What a nanobody needs to hold the transcriptional regulator MraZ

Target, MraZ (possibly one domain of it): MFFFGEFNYKLDEKGRIPVPPRFRIPLKDGFFLTPGPDNCINAYSIREWQTLSEKINSAVSSPSKLRKLKRAVFGQAFPAAIDGQGRVSLPESLRLHAGIAAEAVVVGVSDHLEIWAKETWDIEKADDQEQAWQILEGLENR
Starting nanobody: QVQLVETGGGLVQPGGSLRLSCTASGFTFSKYLMTWYRQAPGKQRELVAVINSINGRANYTDSVRGRFTISRDNTKNMVYLQMNSLKPEDTAVYYCNVPADNSWGQGTQVTVSS

Folding the sequences together gives this model.
Amino acid sequence: MFFFGEFNYKLDEKGRIPVPPRFRIPLKDGFFLTPGPDNCINAYSIREWQTLSEKINSAVSSPSKLRKLKRAVFGQAFPAAIDGQGRVSLPESLRLHAGIAAEAVVVGVSDHLEIWAKETWDIEKADDQEQAWQILEGLENR
Amino acid sequence: QVQLVETGGGLVQPGGSLRLSCTASGFTFSKYLMTWYRQAPGKQRELVAVINSINGRANYTDSVRGRFTISRDNTKNMVYLQMNSLKPEDTAVYYCNVPADNSWGQGTQVTVSS
């Protein structure tokens, strides 16, 4: 499934947000939440989670660096599921990492979803728009 | 509970520098994304800078990018904002904030004037 678009949601009192309806079927069998290297929560389908695991296990030659990376990505991850109301619970530790309280933005970025605090997303989005076409132009000249 | 105390504000000439500090207590500081906000007279409070707890990844509003640097010291429960190349438009009260808890400090005044 190709993840795309931007969806604004309010958290409920139990720390849940809706999963965008178009993504409920691709995520129906479960998915994984992990702190992103950015100021967000990353959400991976089971398929994309397996792909990420394979890339990490094969790409890092240093055993010490590999162990550190595995702890950061997998050791801090949570299994997630869509509940009967079409929502997902955001674990407290991930909400603290991303600075999420009342409002969140779900952003599809091709191979995964990102969940941002609204104000943090607004500054990230502005920064991305400033640089995105320059980055793309650089790839065309390689 | 959560307590945030900002220091380091003052009067500075355009082009000058200031370093703001925020002392945090009453919570497990190392688990939280931290921010600086500012509020100029007659304006809404705006996000200036953000830094996460895991790898120190920072981001900035466009008007301060390249001039301001947010940092943190989890052993001292401190957040910093190094402000270089200050402009009159940077004049504001600066607040340290814990977004996930919606907790604010009292603020520190920064005035950039010749």

Every structure and outcome below is a computer model's view of the interface, not a lab result. Residues are numbered sequentially along each chain as shown.

The first trial combined N55F and R57I in CDR2 with P99R in CDR3. N55's side chain hydrogen-bonded to the backbone of the target's P37, R57 formed a salt bridge with the target's D38, and P99 packed against its G99. N55F/R57I/P99R was predicted to improve binding, so all three edits carried forward into the new parent. F55 now packed on the target's G36, P37, A72 and H97, and R99 formed a salt bridge with its E119, while I57 made only slight contact. The likely gain is a broad aromatic contact, with one charge pair traded for another.

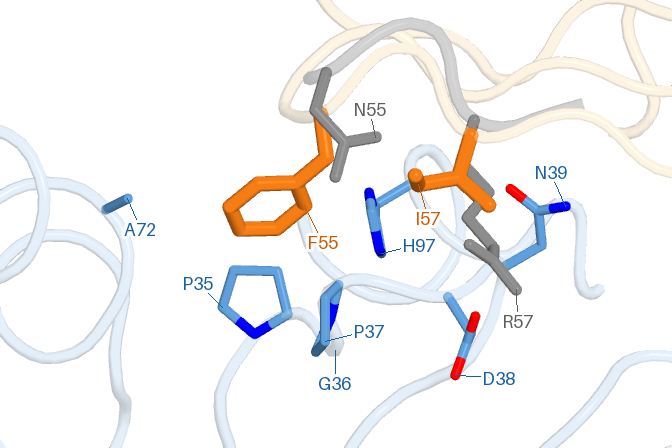
N55F and R57I near the target's P35, G36, P37, D38, N39, A72 and H97, with old side chains in gray, new ones in orange and target residues in blue. Dashes in these pictures mark polar contacts in a single prediction; a bond that most other predictions lack is treated as absent in the text.

The next trial joined L33Q in CDR1 to F55N and R99P, which restored the starting residues at 55 and 99. L33 packed on the target's N39, H97, A98 and G99 and paired backbone to backbone with L96. F55 and R99 made the contacts just described. Seemingly, the L33Q/F55N/R99P variant's predicted affinity for the target, compared with that of the parent, was far lower. The model gave no reliable placement, so there are no new contacts to read. One plausible cause is a polar amide in L33's largely nonpolar surroundings.

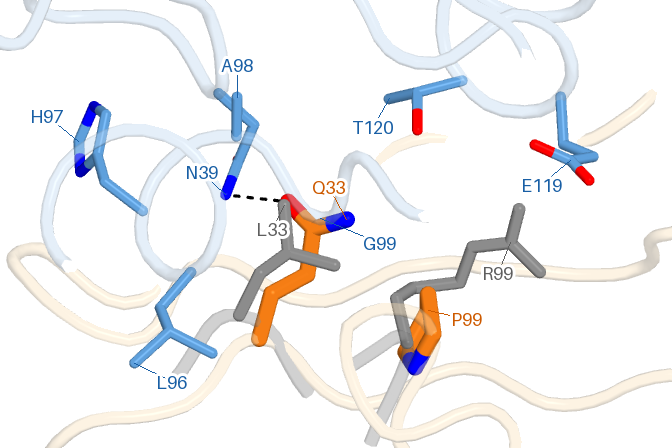
L33Q and R99P near the target's N39, L96, H97, A98, G99, E119 and T120.

K31E, I54Y and R99H came next, one in each CDR. K31 made only slight contact with the target's L96 and H97, I54 packed on P35 and H97, and R99 held its salt bridge with E119. K31E/I54Y/R99H likely made the binder, relative to the parent, a far looser one, by the model's estimate. Y54 actually gained a hydrogen bond to the target's Q76, and H99 bonded to the backbone of G99. But the salt bridge to E119 was gone, perhaps because histidine carries a positive charge less readily than arginine. F55 also lost its packing on H97.

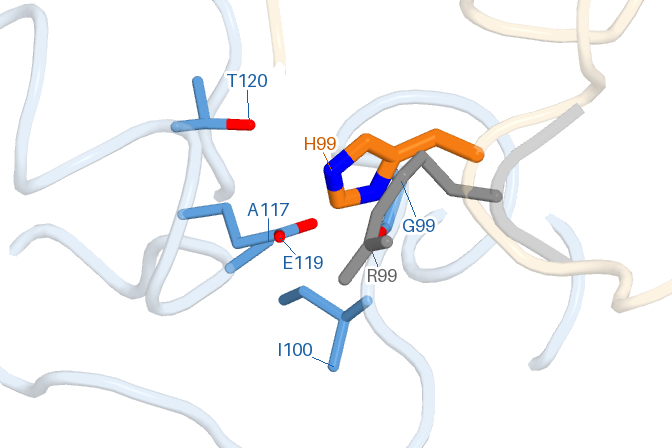
R99H near the target's G99, I100, A117, E119 and T120.

The following trial stayed in CDR2 with I54L and N59Y. I54 packed on the target's P35 and H97, while N59 packed on I123 and hydrogen-bonded to E124. I54L/N59Y was predicted to weaken binding greatly. With no dependable pose, the two edits can't be separated. Tyrosine is much bulkier than asparagine, so crowding at position 59 is one possibility.

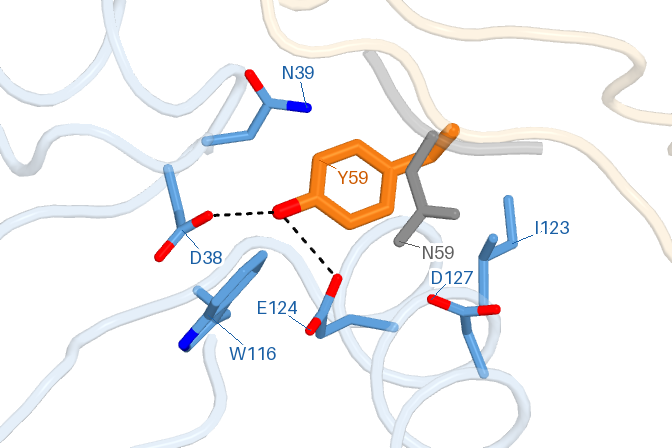
N59Y near the target's D38, N39, W116, I123, E124 and D127.

K31R, N52R and I54S were then tried together. K31 and I54 had the contacts already given. N52, in CDR2, was busier: its side chain hydrogen-bonded to N39 and to the backbone of P37 and D38, its own backbone bonded to N39, and it packed on N39 and H97, all on the target. Seemingly, the K31R/N52R/I54S variant's predicted affinity, compared with that of the parent, was far lower. The model wasn't sure where this variant sat. Arginine is far larger than asparagine, and serine gives up most of isoleucine's greasy surface, so either could have hurt.

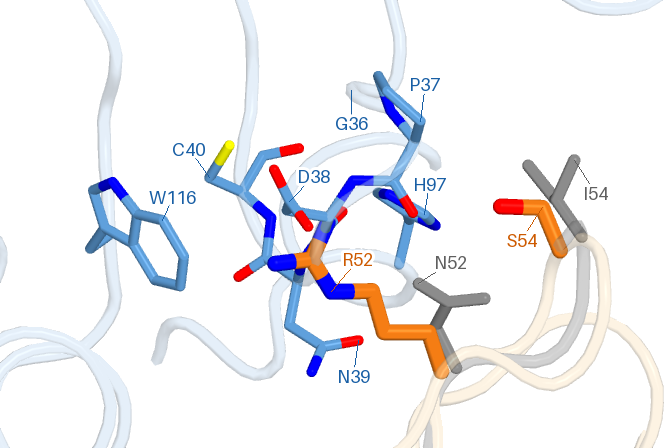
N52R and I54S, laid onto the parent's pose, near the target's G36, P37, D38, N39, C40, H97 and W116.

Y32W in CDR1 was paired with I57L in CDR2. Y32 packed on the target's L96, and I57 lightly touched P37, D38 and N39. Y32W/I57L likely made the binder, relative to the parent, a far looser one, according to the prediction. Both edits kept a nonpolar or aromatic character, yet the pose was lost. The old contacts don't explain so large a drop.

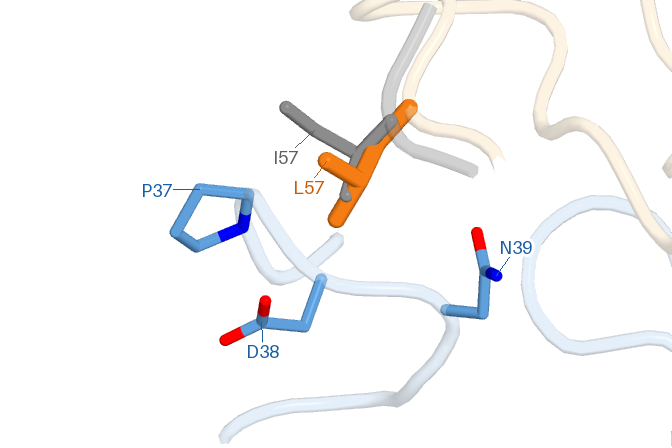
I57L near the target's P37, D38 and N39.

L33N and N52V swapped polarity at two neighboring contact points. L33 packed on the target's N39, H97, A98 and G99, and N52 held its hydrogen bonds around P37, D38 and N39. L33N/N52V was predicted to weaken binding severely. No trustworthy arrangement emerged. The chemistry offers a likely reason: asparagine is polar where leucine had packed, and valine's side chain cannot hydrogen-bond as N52's did.

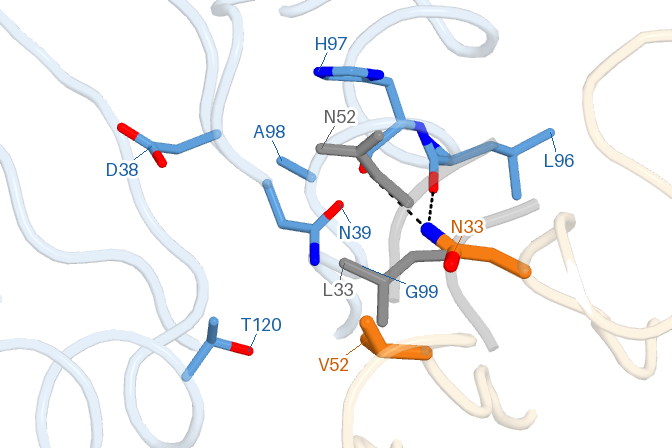
L33N and N52V near the target's D38, N39, L96, H97, A98, G99 and T120.

L33G and I57S shortened two side chains, L33 with its wide packing on the target's N39, H97, A98 and G99, and I57 with its light touch on P37, D38 and N39. Seemingly, the L33G/I57S variant's predicted affinity, compared with that of the parent, was far lower. This time the contacts were visible. S57 gained hydrogen bonds to the backbone of P37 and, through its own backbone, to N39, and the binder's N59 also bonded to N39. G33, though, only grazed L96. Glycine has no side chain to pack, and the new polar contacts apparently didn't make up for it.

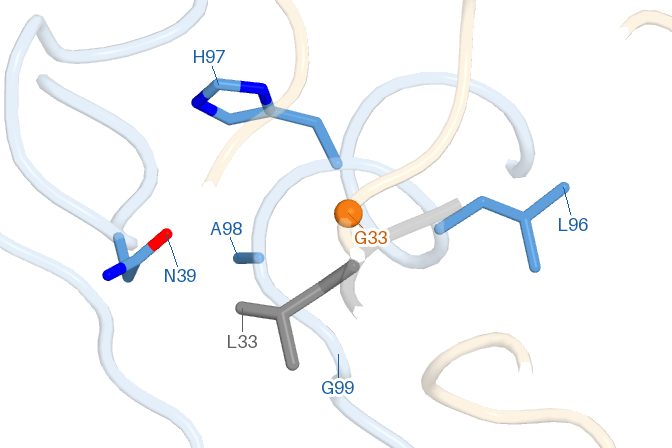
L33G near the target's N39, L96, H97, A98 and G99.

The next trial made three nonpolar swaps: L33F, I54L and I57V. The old residues packed on the target's N39, H97, A98 and G99 (L33), packed on P35 and H97 (I54), and lightly touched P37, D38 and N39 (I57). L33F/I54L/I57V likely made the binder, relative to the parent, a far looser one in the model's view. F33 kept every contact L33 had made, L54 added packing on Q76, and V57 touched the same residues as before. The listed contacts simply don't account for the loss.

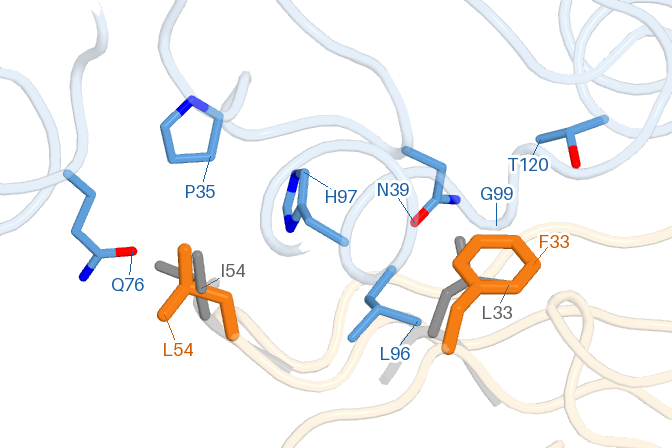
L33F and I54L near the target's P35, N39, Q76, L96, H97, G99 and T120.

F55N and R99P returned, this time without any change at L33. F55 packed on the target's G36, P37, A72 and H97, and R99 bridged to E119. F55N/R99P was predicted to weaken binding strongly. N55 went back to a single hydrogen bond with the backbone of P37, and P99 merely packed on G99. Y37 and A100 of the binder regained some packing, on E119 and on L96 and G99, without rescuing it. So undoing these two edits is costly even with L33 in place, probably through the lost aromatic surface, the lost charge pair or both.

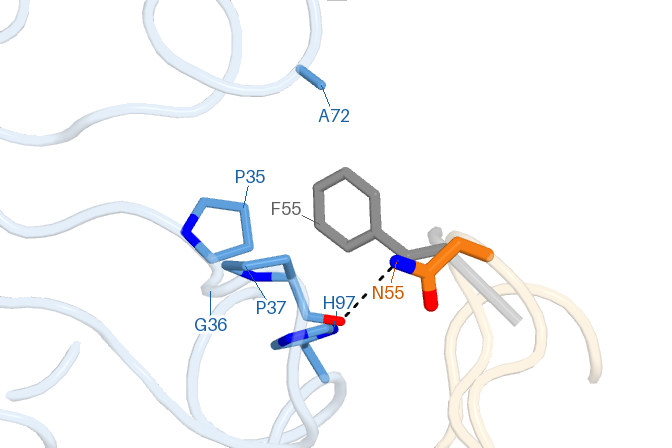
F55N near the target's P35, G36, P37, A72 and H97.

L33N, F55G and R99D altered three contact residues at once: L33 and F55 with their packing, and R99 with its salt bridge to the target's E119. Seemingly, the L33N/F55G/R99D variant's predicted affinity, compared with that of the parent, was far lower. The model found no pose it could stand behind. Aspartate would put a negative charge where arginine had met the negative E119, a likely source of repulsion, but the other two edits may share the blame.

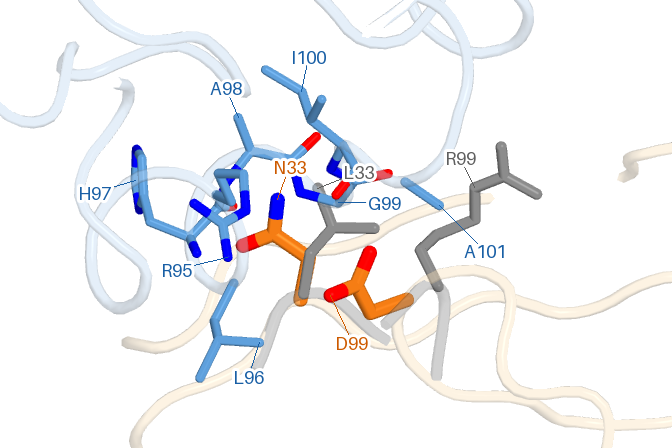
L33N and R99D, laid onto the parent's pose, near the target's R95, L96, H97, A98, G99, I100 and A101.

F55L and N59S were gentler swaps in CDR2. F55 packed on the target's G36, P37, A72 and H97, and N59 packed on I123 and hydrogen-bonded to E124. F55L/N59S likely made the binder, relative to the parent, a looser one, by prediction, though the drop was smaller than in the other losing trials so far. S59 kept both of N59's contacts, while L55 packed only on P37. That points toward the lost aromatic ring, although the edits weren't tested apart.

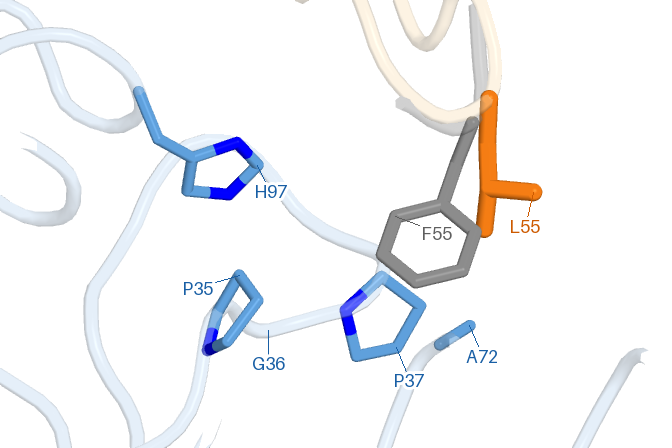
F55L near the target's P35, G36, P37, A72 and H97.

L33F appeared again, now with F55K. L33 packed on the target's N39, H97, A98 and G99, and F55 on G36, P37, A72 and H97. L33F/F55K was predicted to weaken binding by a wide margin. The placement was too uncertain to show new contacts. Lysine is charged and has no aromatic ring, so it probably suits F55's nonpolar contacts poorly.

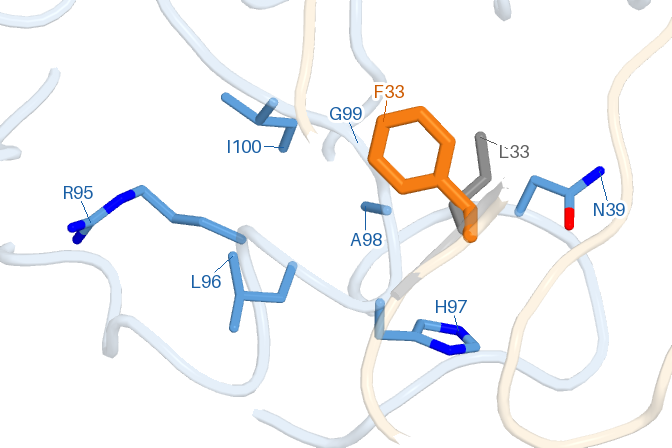
L33F, laid onto the parent's pose, near the target's N39, R95, L96, H97, A98, G99 and I100.

Y32E, I51T and N52Q followed. Y32 packed on the target's L96, I51 in CDR2 just reached N39, and N52 held its hydrogen bonds around P37, D38 and N39. Seemingly, the Y32E/I51T/N52Q variant's predicted affinity, compared with that of the parent, was far lower. Again the pose was unresolved. A charged glutamate in place of an aromatic ring beside L96 is a likely problem, and glutamine, though still an amide, is longer than asparagine.

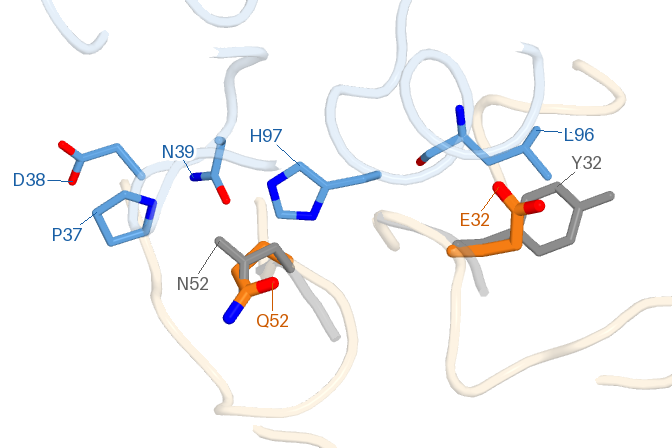
N52Q and Y32E, laid onto the parent's pose, near the target's P37, D38, N39, L96 and H97.

I57V was tried again, with A100Q in CDR3. I57 lightly touched the target's P37, D38 and N39, and A100 made only slight contact with L96. I57V/A100Q likely made the binder, relative to the parent, a tighter one, by prediction, and both edits joined the new parent. Q100's side chain hydrogen-bonded to the backbone of R95 and I100 and packed on L96, while V57's backbone bonded to N39. The binder's R65 also gained a bond to the backbone of I123. Glutamine's longer, polar side chain probably helped, but the two edits weren't separated.

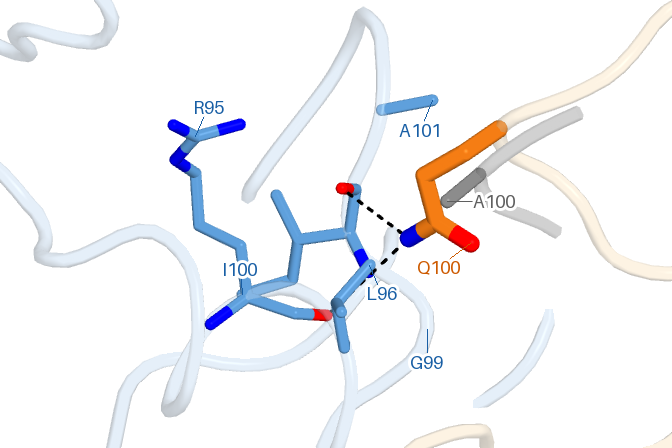
A100Q near the target's R95, L96, G99, I100 and A101.

Against this new parent came L33F with N52H. L33 still packed on the target's N39, H97, A98 and G99, and N52 still hydrogen-bonded to N39 through both side chain and backbone. L33F/N52H was predicted to weaken binding heavily. No pose could be relied on. Both replacements are larger than the originals, so crowding is a fair guess.

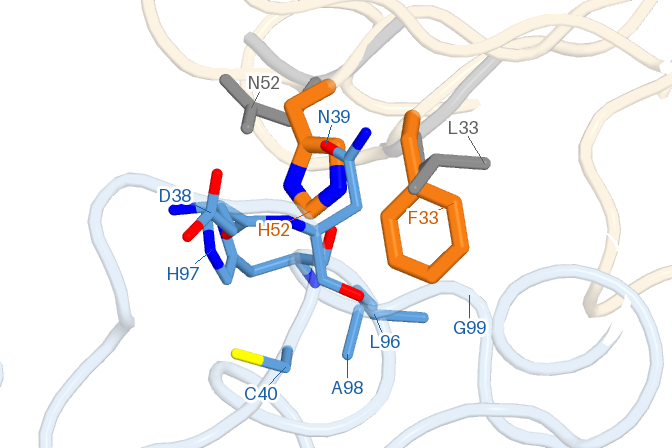
L33F and N52H, laid onto the parent's pose, near the target's D38, N39, C40, L96, H97, A98 and G99.

Y32F, N52E and F55Y went in together. Y32 packed on the target's L96, N52 bonded to N39, and F55 packed on G36, P37, A72 and H97. Seemingly, the Y32F/N52E/F55Y variant's predicted affinity, compared with that of the parent, was far lower. The model couldn't place it confidently. Two of the swaps kept an aromatic ring, so the negative charge at 52, close to the target's D38, is a reasonable suspect, not a proven one.

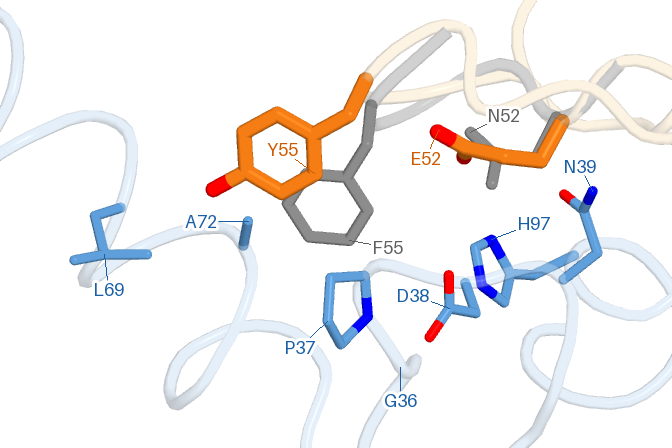
F55Y and N52E, laid onto the parent's pose, near the target's G36, P37, D38, N39, L69, A72 and H97.

The overall best was therefore the design with N55F, R57V, P99R and A100Q, predicted to bind far better than the starting nanobody.

Final design: QVQLVETGGGLVQPGGSLRLSCTASGFTFSKYLMTWYRQAPGKQRELVAVINSIFGVANYTDSVRGRFTISRDNTKNMVYLQMNSLKPEDTAVYYCNVRQDNSWGQGTQVTVSS

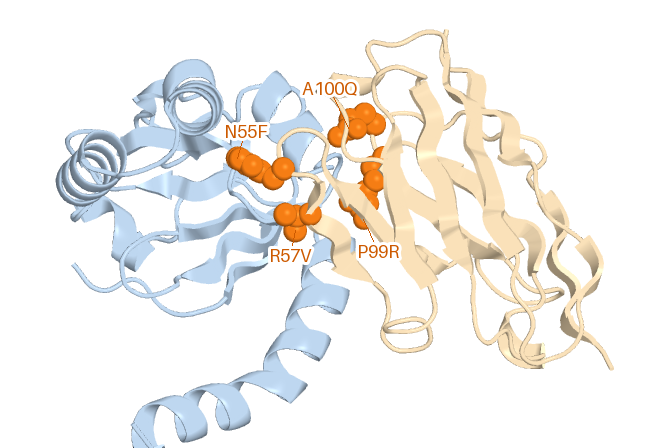
The whole final complex, with the target in pale blue, the binder in pale orange and the side chains that differ from the start as orange spheres.

For this face of MraZ, the predictions favor a nonpolar CDR1 and CDR2 surface with a few well-placed polar groups. Keep leucine at 33: phenylalanine, glycine, asparagine and glutamine all appeared only in losing combinations. Keep isoleucine at 54 and tyrosine at 32 on similar, equally indirect evidence. Position 55 seems to want phenylalanine, over the target's G36, P37, A72 and H97. Position 52 seems to want asparagine for N39, since larger, charged or nonpolar replacements all came with losses.

In CDR3, arginine at 99 suits the negative E119, and glutamine at 100 can reach the target's backbone. Valine at 57 is acceptable in the right company, and asparagine at 59 is worth keeping. Avoid negative charge near E119, and avoid trading away L33 or F55 for small or polar side chains. Most edits were tested in groups, so treat these as leanings to check one position at a time.